User: What surface of the target does this nanobody cover? The target is a DUF1918 domain-containing protein from Halobacteria.

Target sequence: MAEFSTGDTVRIDIPDETDPDHDSYHGGHGRIIDVVKGEITTITGEQIEEPRYRIRLSDGEELELPAHAIRPPIQ

Starting nanobody: QVQLVESGGGLVQAGASLRLSCAASGSEFNDPRAIMGWYRQAPGKQRELVAAIASADGTTNYADSVKGRFTISRDRAKNMVYLQMNSLKPEDTAVYYCNFALFGPTLTRLSWGQGTQVTVSS

The predicted pose of the binder on its target:
């Protein structure tokens, strides 16, 4: 599994075209600003033990993604 | 982009109360996928969850350290979220941040306020 650190540029990977986030975010690039554990990430407030990544896009938008939805950047 | 503006921070004595307010821009406040919350960060520490409230059904969640003392609430009509902080202790000293999280199937869209300082002296 690739691991990423704060400051890394990453590419968003949401290949499922039926995911409503696909058209808006798939293939976009962002910079990792935080690695997050133990945060509330569900509507019910359940804690998630796997690392999640906060990234900032070029327009300033912040997203939080699981590790499987980010990849190394492409040229 | 959702903008969030906090207010209500200040310097108080231990045992006192404060009420923090967070004004949110736009209609996304009522999206059933949204969770609003308060986080805090003391110097040299990681930002930690304090309280959260789900847009869909008003379900709340609290850090163990604040249960029974803090109450999160919302006003849907005014796009406001509040944190009532009672029985304040010096360890509650931190910058408090309002957070808006909009959950999708894969990613979460996040917005943060600028923060408001809460200082509790003994």
């Amino acid at each position: 599994m690739a691991e990423f650190s704060t400051g890394d540029t990453v590419r968003i990977d949401i290949p499922d075209e039926t995911d409503p986030d696909h058209d808006s975010y798939h293939g976009g690039h962002g910079r990792i600003i935080d690695v997050v554990k133990g945060e509330i990430t569900t509507i019910t407030g359940e804690q998630i033990e796997e690392p999640r990544y906060r990234i900032r896009l070029s327009d300033g938008e912040e997203l939080e993604l699981p590790a499987h939805a980010i990849r190394p950047p492409i040229q | 982009q959702v903008q969030l503006v906090e207010s209500g921070g200040g310097l108080v004595q231990a045992g006192a109360s404060l009420r923090l307010s967070c004004a949110a821009s736009g209609s996304e406040f009522n999206d059933p996928r949204a969770i609003m919350g308060w986080y805090r960060q003391a110097p040299g520490k990681q930002r930690e969850l304090v309280a959260a409230i789900a847009s869909a059904d008003g379900t709340t969640n609290y850090a163990d350290s604040v249960k029974g003392r803090f109450t999160i609430s919302r006003d849907r009509a005014k796009n406001m979220v509040y944190l009532q902080m009672n029985s304040l202790k010096p360890e509650d000293t931190a910058v408090y941040y309002c957070n808006f999280a909009l959950f999708g199937p894969t990613l979460t869209r996040l917005s943060w306020g600028q923060g408001t300082q809460v200082t509790v002296s003994s």

Advisor: It covers the target's acidic E61–P66 strand, a neighboring patch around I14, D19, D21 and Y25, and helix residue I43. The binder's CDR3 runs along the strand, pairing backbone to backbone with target E62 and E64. Numbering is sequential along each chain, not by an antibody scheme. The structures, and every gain, loss or tie discussed here, are computational estimates rather than measurements.

User: What does T106→I + T108→I in the binder's CDR3 do?

Advisor: It comes out ahead in the prediction and becomes the current lead. Binder 106 trades a hydrogen bond to target D19 and contact with I14 for contact with P66. I108 keeps the backbone bond to target E64 and now rests against that residue. Added nonpolar contact may explain the gain, though neither mutation is isolated.

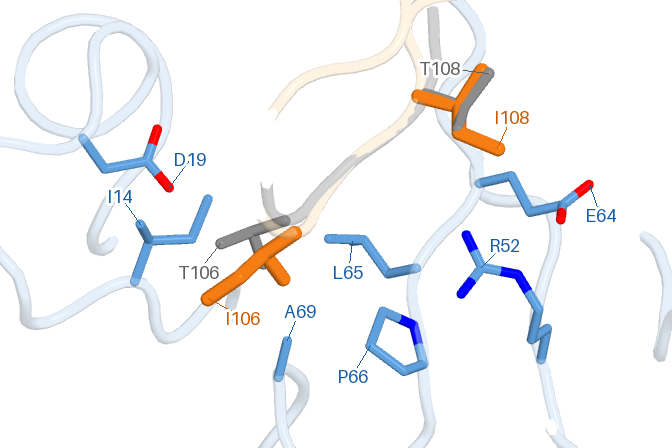
T106→I + T108→I near target D19, E64 and P66, with old side chains gray, new ones orange and target residues blue. Dashes in these pictures mark polar contacts in a single prediction; only those that persist from model to model count as bonds in the text.

User: And R109→S + L110→R, further along CDR3?

Advisor: Predicted affinity decreases sharply. Serine cannot replace binder R109's hydrogen bond to target Y25, contact with L63 or salt bridge to E61. R110 gains salt bridges to target E39 and E64, but sits near the like-charged R54.

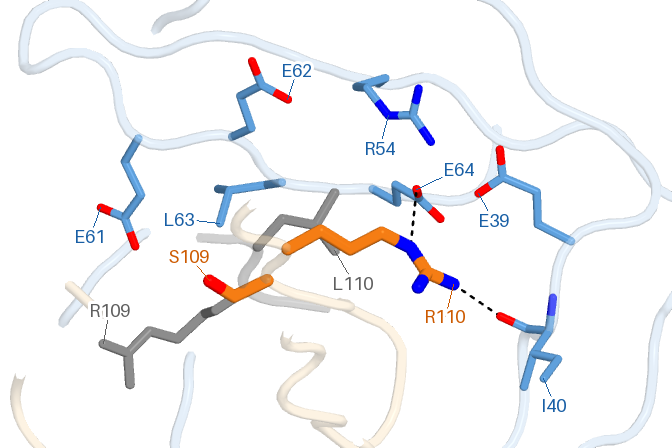
R109→S + L110→R near target E39, R54, E61 and E64.

User: How does G104→S + I108→V compare?

Advisor: It comes out behind in the prediction. Binder S104 adds a hydrogen bond to target D21, and V108 keeps isoleucine's contacts. However, other CDR3 residues lose contact with target I14, D19 and Y25, suggesting that the loop shifts.

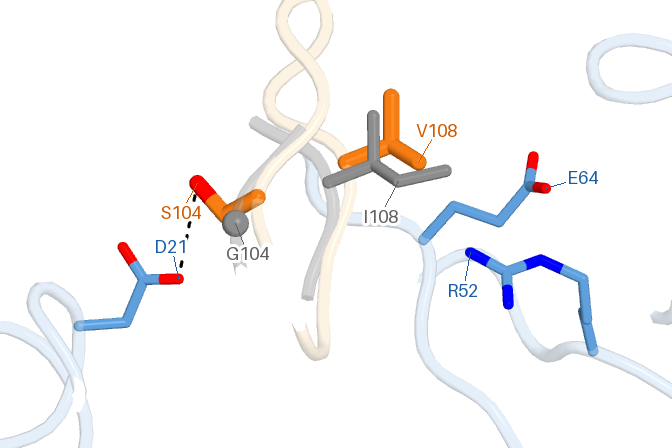
G104→S + I108→V near target D21 and E64.

User: What about two lysines, P105→K + I108→K?

Advisor: They are computed to be unfavorable. Binder K105 forms a salt bridge with target D16, and K108 with E64, but contact with P20 goes and binder L110 loosens from E62. Exposed salt bridges may not repay the lost packing and the cost of shedding water.

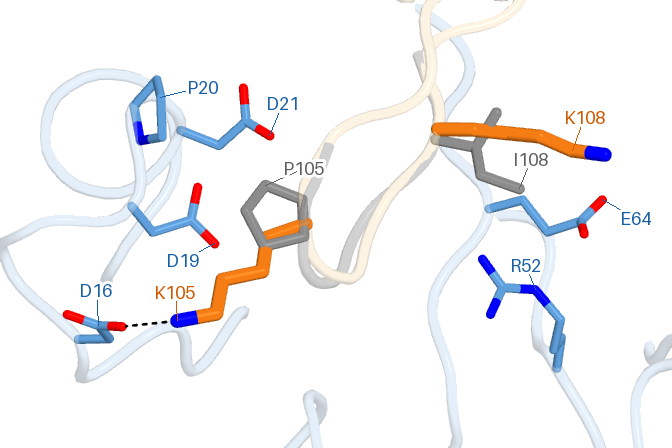
P105→K + I108→K near target D16, P20 and E64.

User: Next is P105→R + L110→H.

Advisor: Predicted affinity increases, making this the current lead. Binder R105 forms a salt bridge with target D16 and hydrogen bonds to T18's side chain and backbone, a network suited to arginine's broad tip. H110 keeps the backbone pairing and adds a hydrogen bond to target E64. Binder Q46 also reaches target D34 and V35, although R109 loses its bond to Y25. Either mutation could drive the gain.

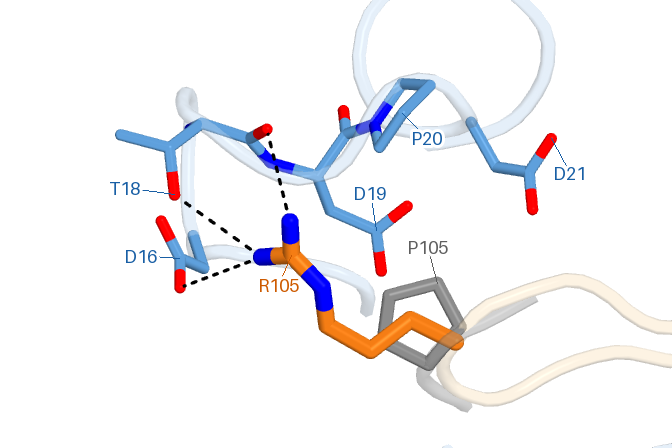
P105→R near target D16, T18 and D19.

User: Does M36→L + G58→D, in CDR1 and CDR2, matter?

Advisor: The prediction is essentially unchanged, so the current lead stays. Neither position touches the target consistently, before or after. Some binder framework contacts with target D34, V35 and I40 fade at no apparent cost.

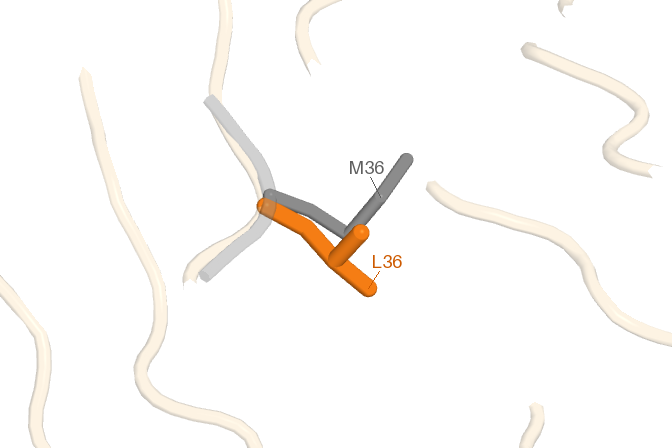
M36→L, with no target residue close enough to be drawn.

User: Back in CDR3, F103→L + H110→R?

Advisor: This step is computed to be unfavorable. Binder F103 lies against target I40, T41 and T44, whereas leucine only grazes I43. R110 gains a salt bridge with target E64, but binder I35 and Q46 let go of target I40 and D34. A looser hold on the helix may be responsible.

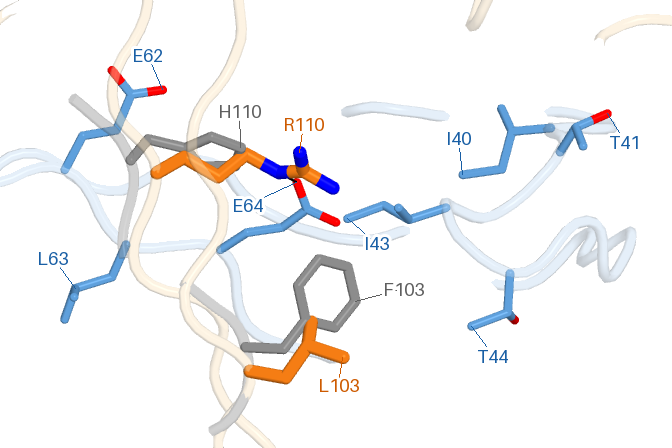
F103→L + H110→R near target I40, T41, T44 and E64.

User: What happens with R105→H + I108→H?

Advisor: It falls far behind in the prediction, and the binder cannot be placed reliably, so the new contacts are unknown. Histidine is shorter than arginine and mostly uncharged, so it may miss target D16. It is also more polar than the isoleucine beside target E64.

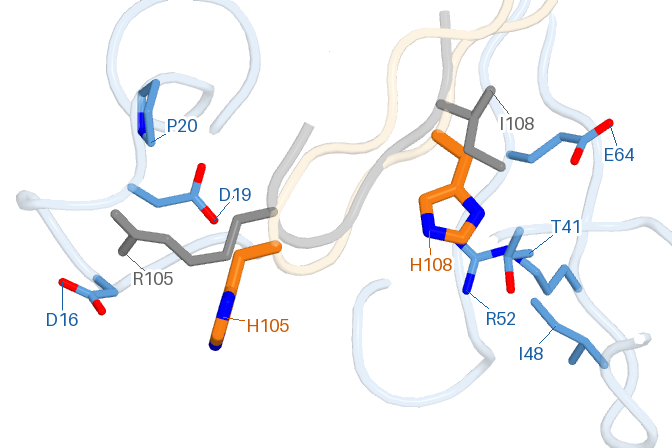
R105→H + I108→H near target D16, D19 and E64.

User: And G104→F + L107→F?

Advisor: These are computed to be strongly unfavorable. Binder L107 nestles among target I14, D21, Y25, L63 and L65; phenylalanine keeps the others but loses I14. F104 presses against target D21, which glycine only brushes. Contacts around the target helix rearrange too, so the rings may be pushing the binder out of position.

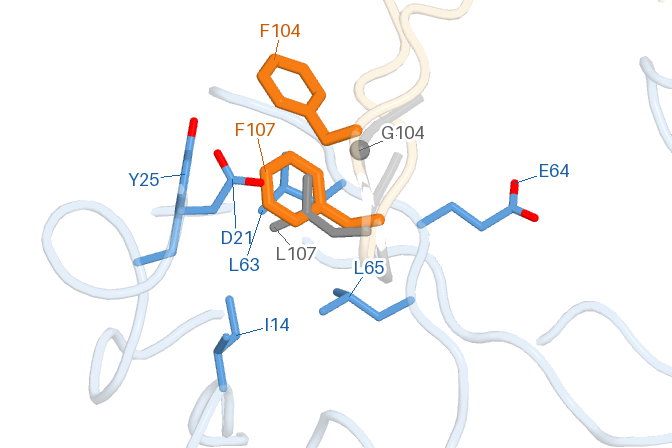
G104→F + L107→F near target I14, D21, Y25 and L63.

User: How about I35→N + A54→G + F103→Y + L107→V, across the CDRs?

Advisor: Predicted affinity decreases. Binder V107 retains leucine's partners, but N35, G54 and Y103 have no lasting contact with the target. The hold that I35 and F103 had on the I40–T44 helix is gone, plausibly because polar groups suit its isoleucines poorly. Binder Q46 also detaches.

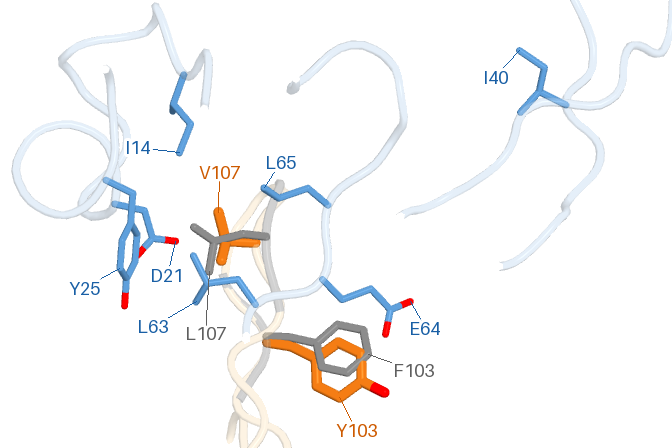
F103→Y + L107→V near target I40, Y25 and L63.

User: What comes of M36→L + G37→P + N61→P + F103→P?

Advisor: The combination comes out ahead in the prediction and is now the current lead. Binder L36 stays clear of the target, P37 and P103 only skim the helix, and P61 keeps contact with target I43 while losing a hydrogen bond to T42. Meanwhile, binder A101 and I108 settle against target I40. The contacts alone don't explain the gain; prolines may stiffen the binder in a useful shape. Evidently the F103 ring is dispensable in this setting.

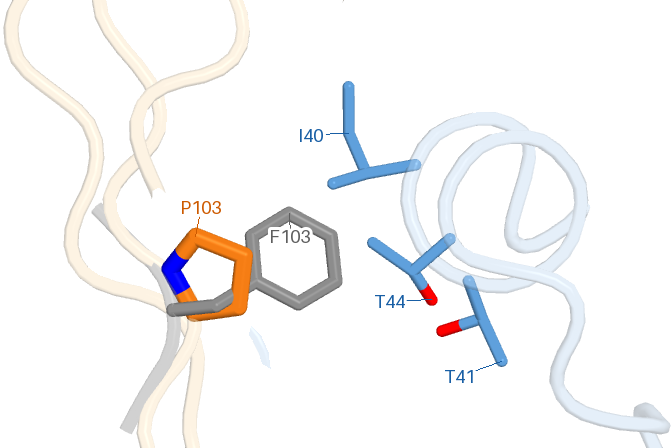
F103→P near target I40, T41 and T44.

User: From there, A101→V + G104→E?

Advisor: Predicted affinity decreases steeply. Binder V101 loses alanine's contact with target I40, and E104 puts a negative charge beside target D21. Binder P61 also leaves target I43. Repulsion and a poorer fit at the helix are both plausible causes.

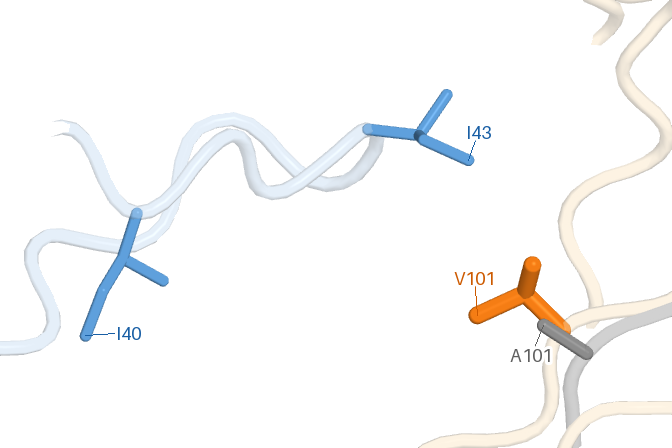
A101→V near target I40 and I43.

User: What do I35→L + G104→L give?

Advisor: The pair comes out behind in the prediction. Binder L35 keeps target I40 and I43. L104 leans on target D21, while binder R105 loses its bonds to T18 and L107 loses I14. This suggests that a side chain at 104 disturbs the loop even without a charge.

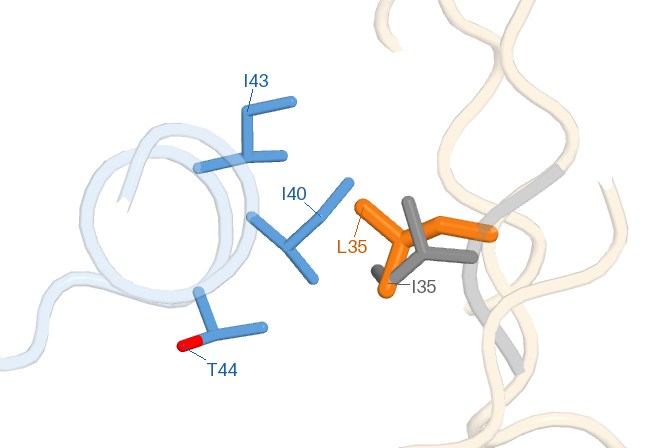
I35→L near target I40, I43 and T44.

User: And methionines, I35→M + I106→M?

Advisor: They are computed to be unfavorable. Binder M35 holds the same helix residues, and M106 reaches target A69 as well as P66. Binder R105 loses its bond to T18's backbone, however, and L107 loses target I14. Methionine's flexibility may add a cost.

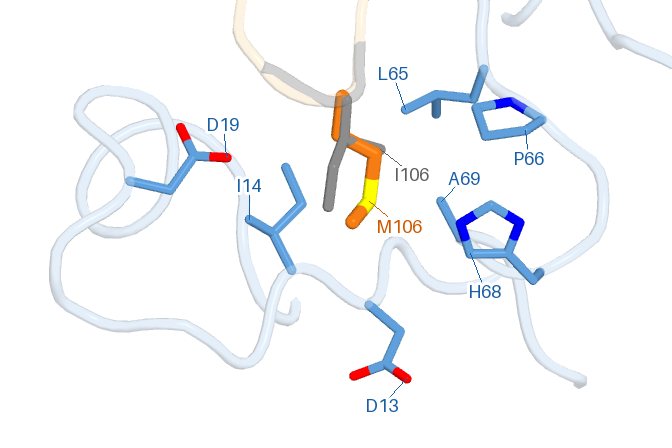
I106→M near target I14, P66 and A69.

User: How does I108→E + R109→M fare?

Advisor: It lands far behind in the prediction, with no trustworthy binding arrangement. Glutamate would put negative charge beside target E64 and remove a nonpolar partner for I40. Methionine takes away a positive charge near the acidic strand. Both explanations are tentative.

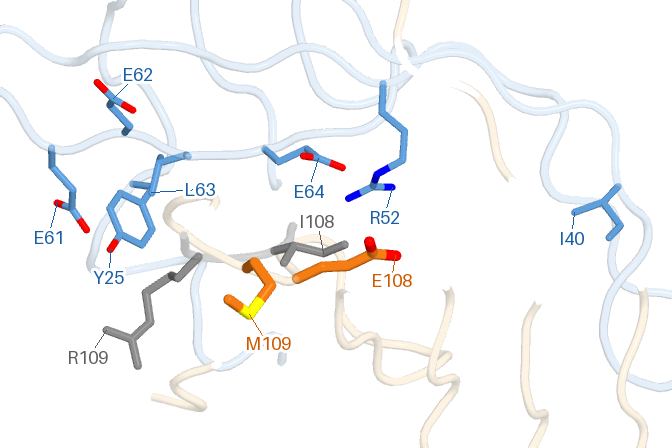
I108→E + R109→M near target Y25, I40, L63 and E64.

User: What about A101→Y + L107→Y?

Advisor: Predicted affinity decreases greatly, and the complex is too uncertain for contacts to be read. Tyrosine may be too large both against target I40, where alanine fits, and in the leucine's niche by Y25, L63 and L65.

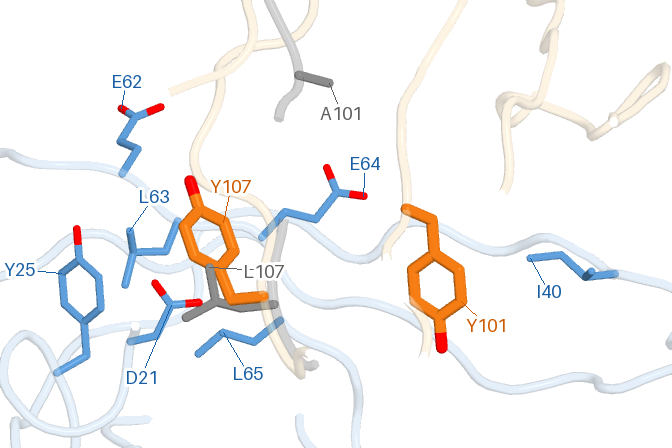
A101→Y + L107→Y near target Y25, I40, L63 and L65.

User: And R109→S + H110→Y?

Advisor: This is computed to be highly unfavorable, again without a dependable placement. Serine probably cannot cover target Y25 and L63 as binder R109 does, and tyrosine may not reproduce H110's hydrogen bond to target E64.

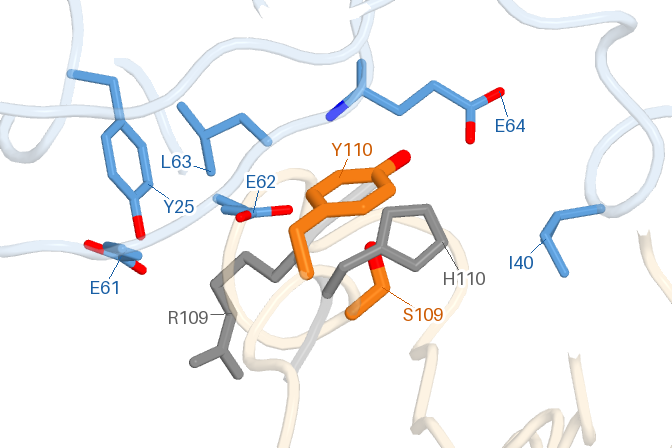
R109→S + H110→Y, laid onto the earlier design's pose, near target Y25, L63 and E64.

User: What does R105→Q + I106→L do?

Advisor: It comes out about level in the prediction, and the current lead stays. Binder Q105 gives up the bonds to target D16 and T18 and rests on D19 and P20. L106 adds target I14 and A69, while L107 loses I14. Extra packing may offset the lost polar bonds, so arginine is not indispensable here.

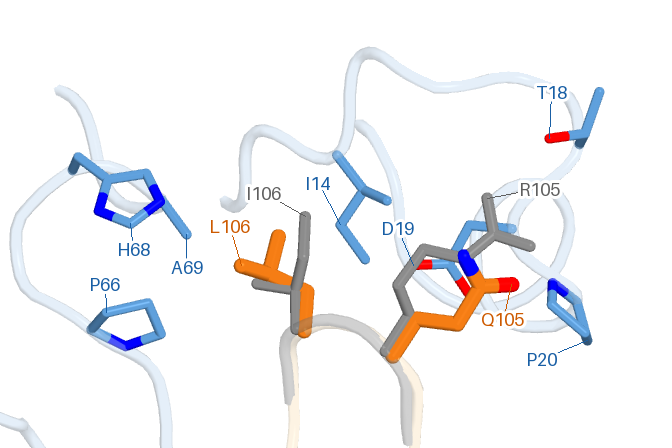
R105→Q + I106→L near target I14, T18, D19 and P66.

User: Which design is best overall, and what does this target want?

Advisor: The best carries T106→I + T108→I, P105→R + L110→H and M36→L + G37→P + N61→P + F103→P. It comes out far ahead of the start in the prediction, with a confidently modelled interface.

Best design: QVQLVESGGGLVQAGASLRLSCAASGSEFNDPRAILPWYRQAPGKQRELVAAIASADGTTPYADSVKGRFTISRDRAKNMVYLQMNSLKPEDTAVYYCNFALPGRILIRHSWGQGTQVTVSS

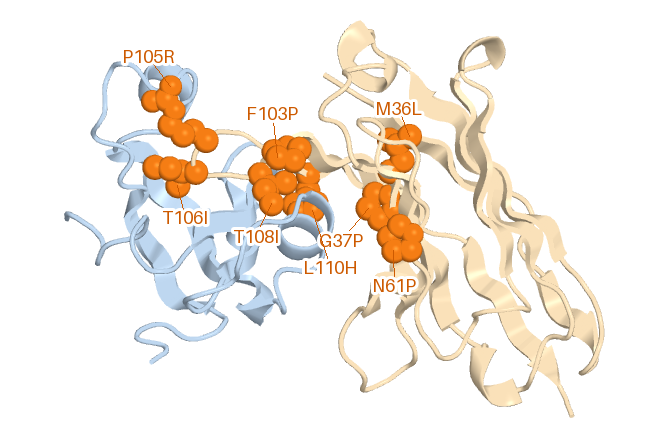
The whole final complex, with the target pale blue, the binder pale orange and side chains that differ from the start as orange spheres.

The predictions favor a CDR3 that pairs through its backbone at 108 and 110 with target E64 and E62. They favor aliphatic residues around it: isoleucine or leucine at binder 106 against target P66, leucine at 107 by Y25, L63 and L65, and isoleucine at 108 by I40 and E64. Binder R109 covers target Y25 and L63, H110 bonds to E64, and R105 suits the acidic D16–D19 loop, though glutamine ties when paired with L106. The target's I40 and I43 prefer nonpolar partners such as binder I35, P61 and a small A101, in a design that also has prolines at 37 and 103.

Mutations always come in groups, so individual blame is uncertain. Still, the predictions argue against replacing binder G104 or R109, enlarging 101, putting aromatic rings at 107, placing acids beside target D21 or E64, and giving up packing merely to add salt bridges.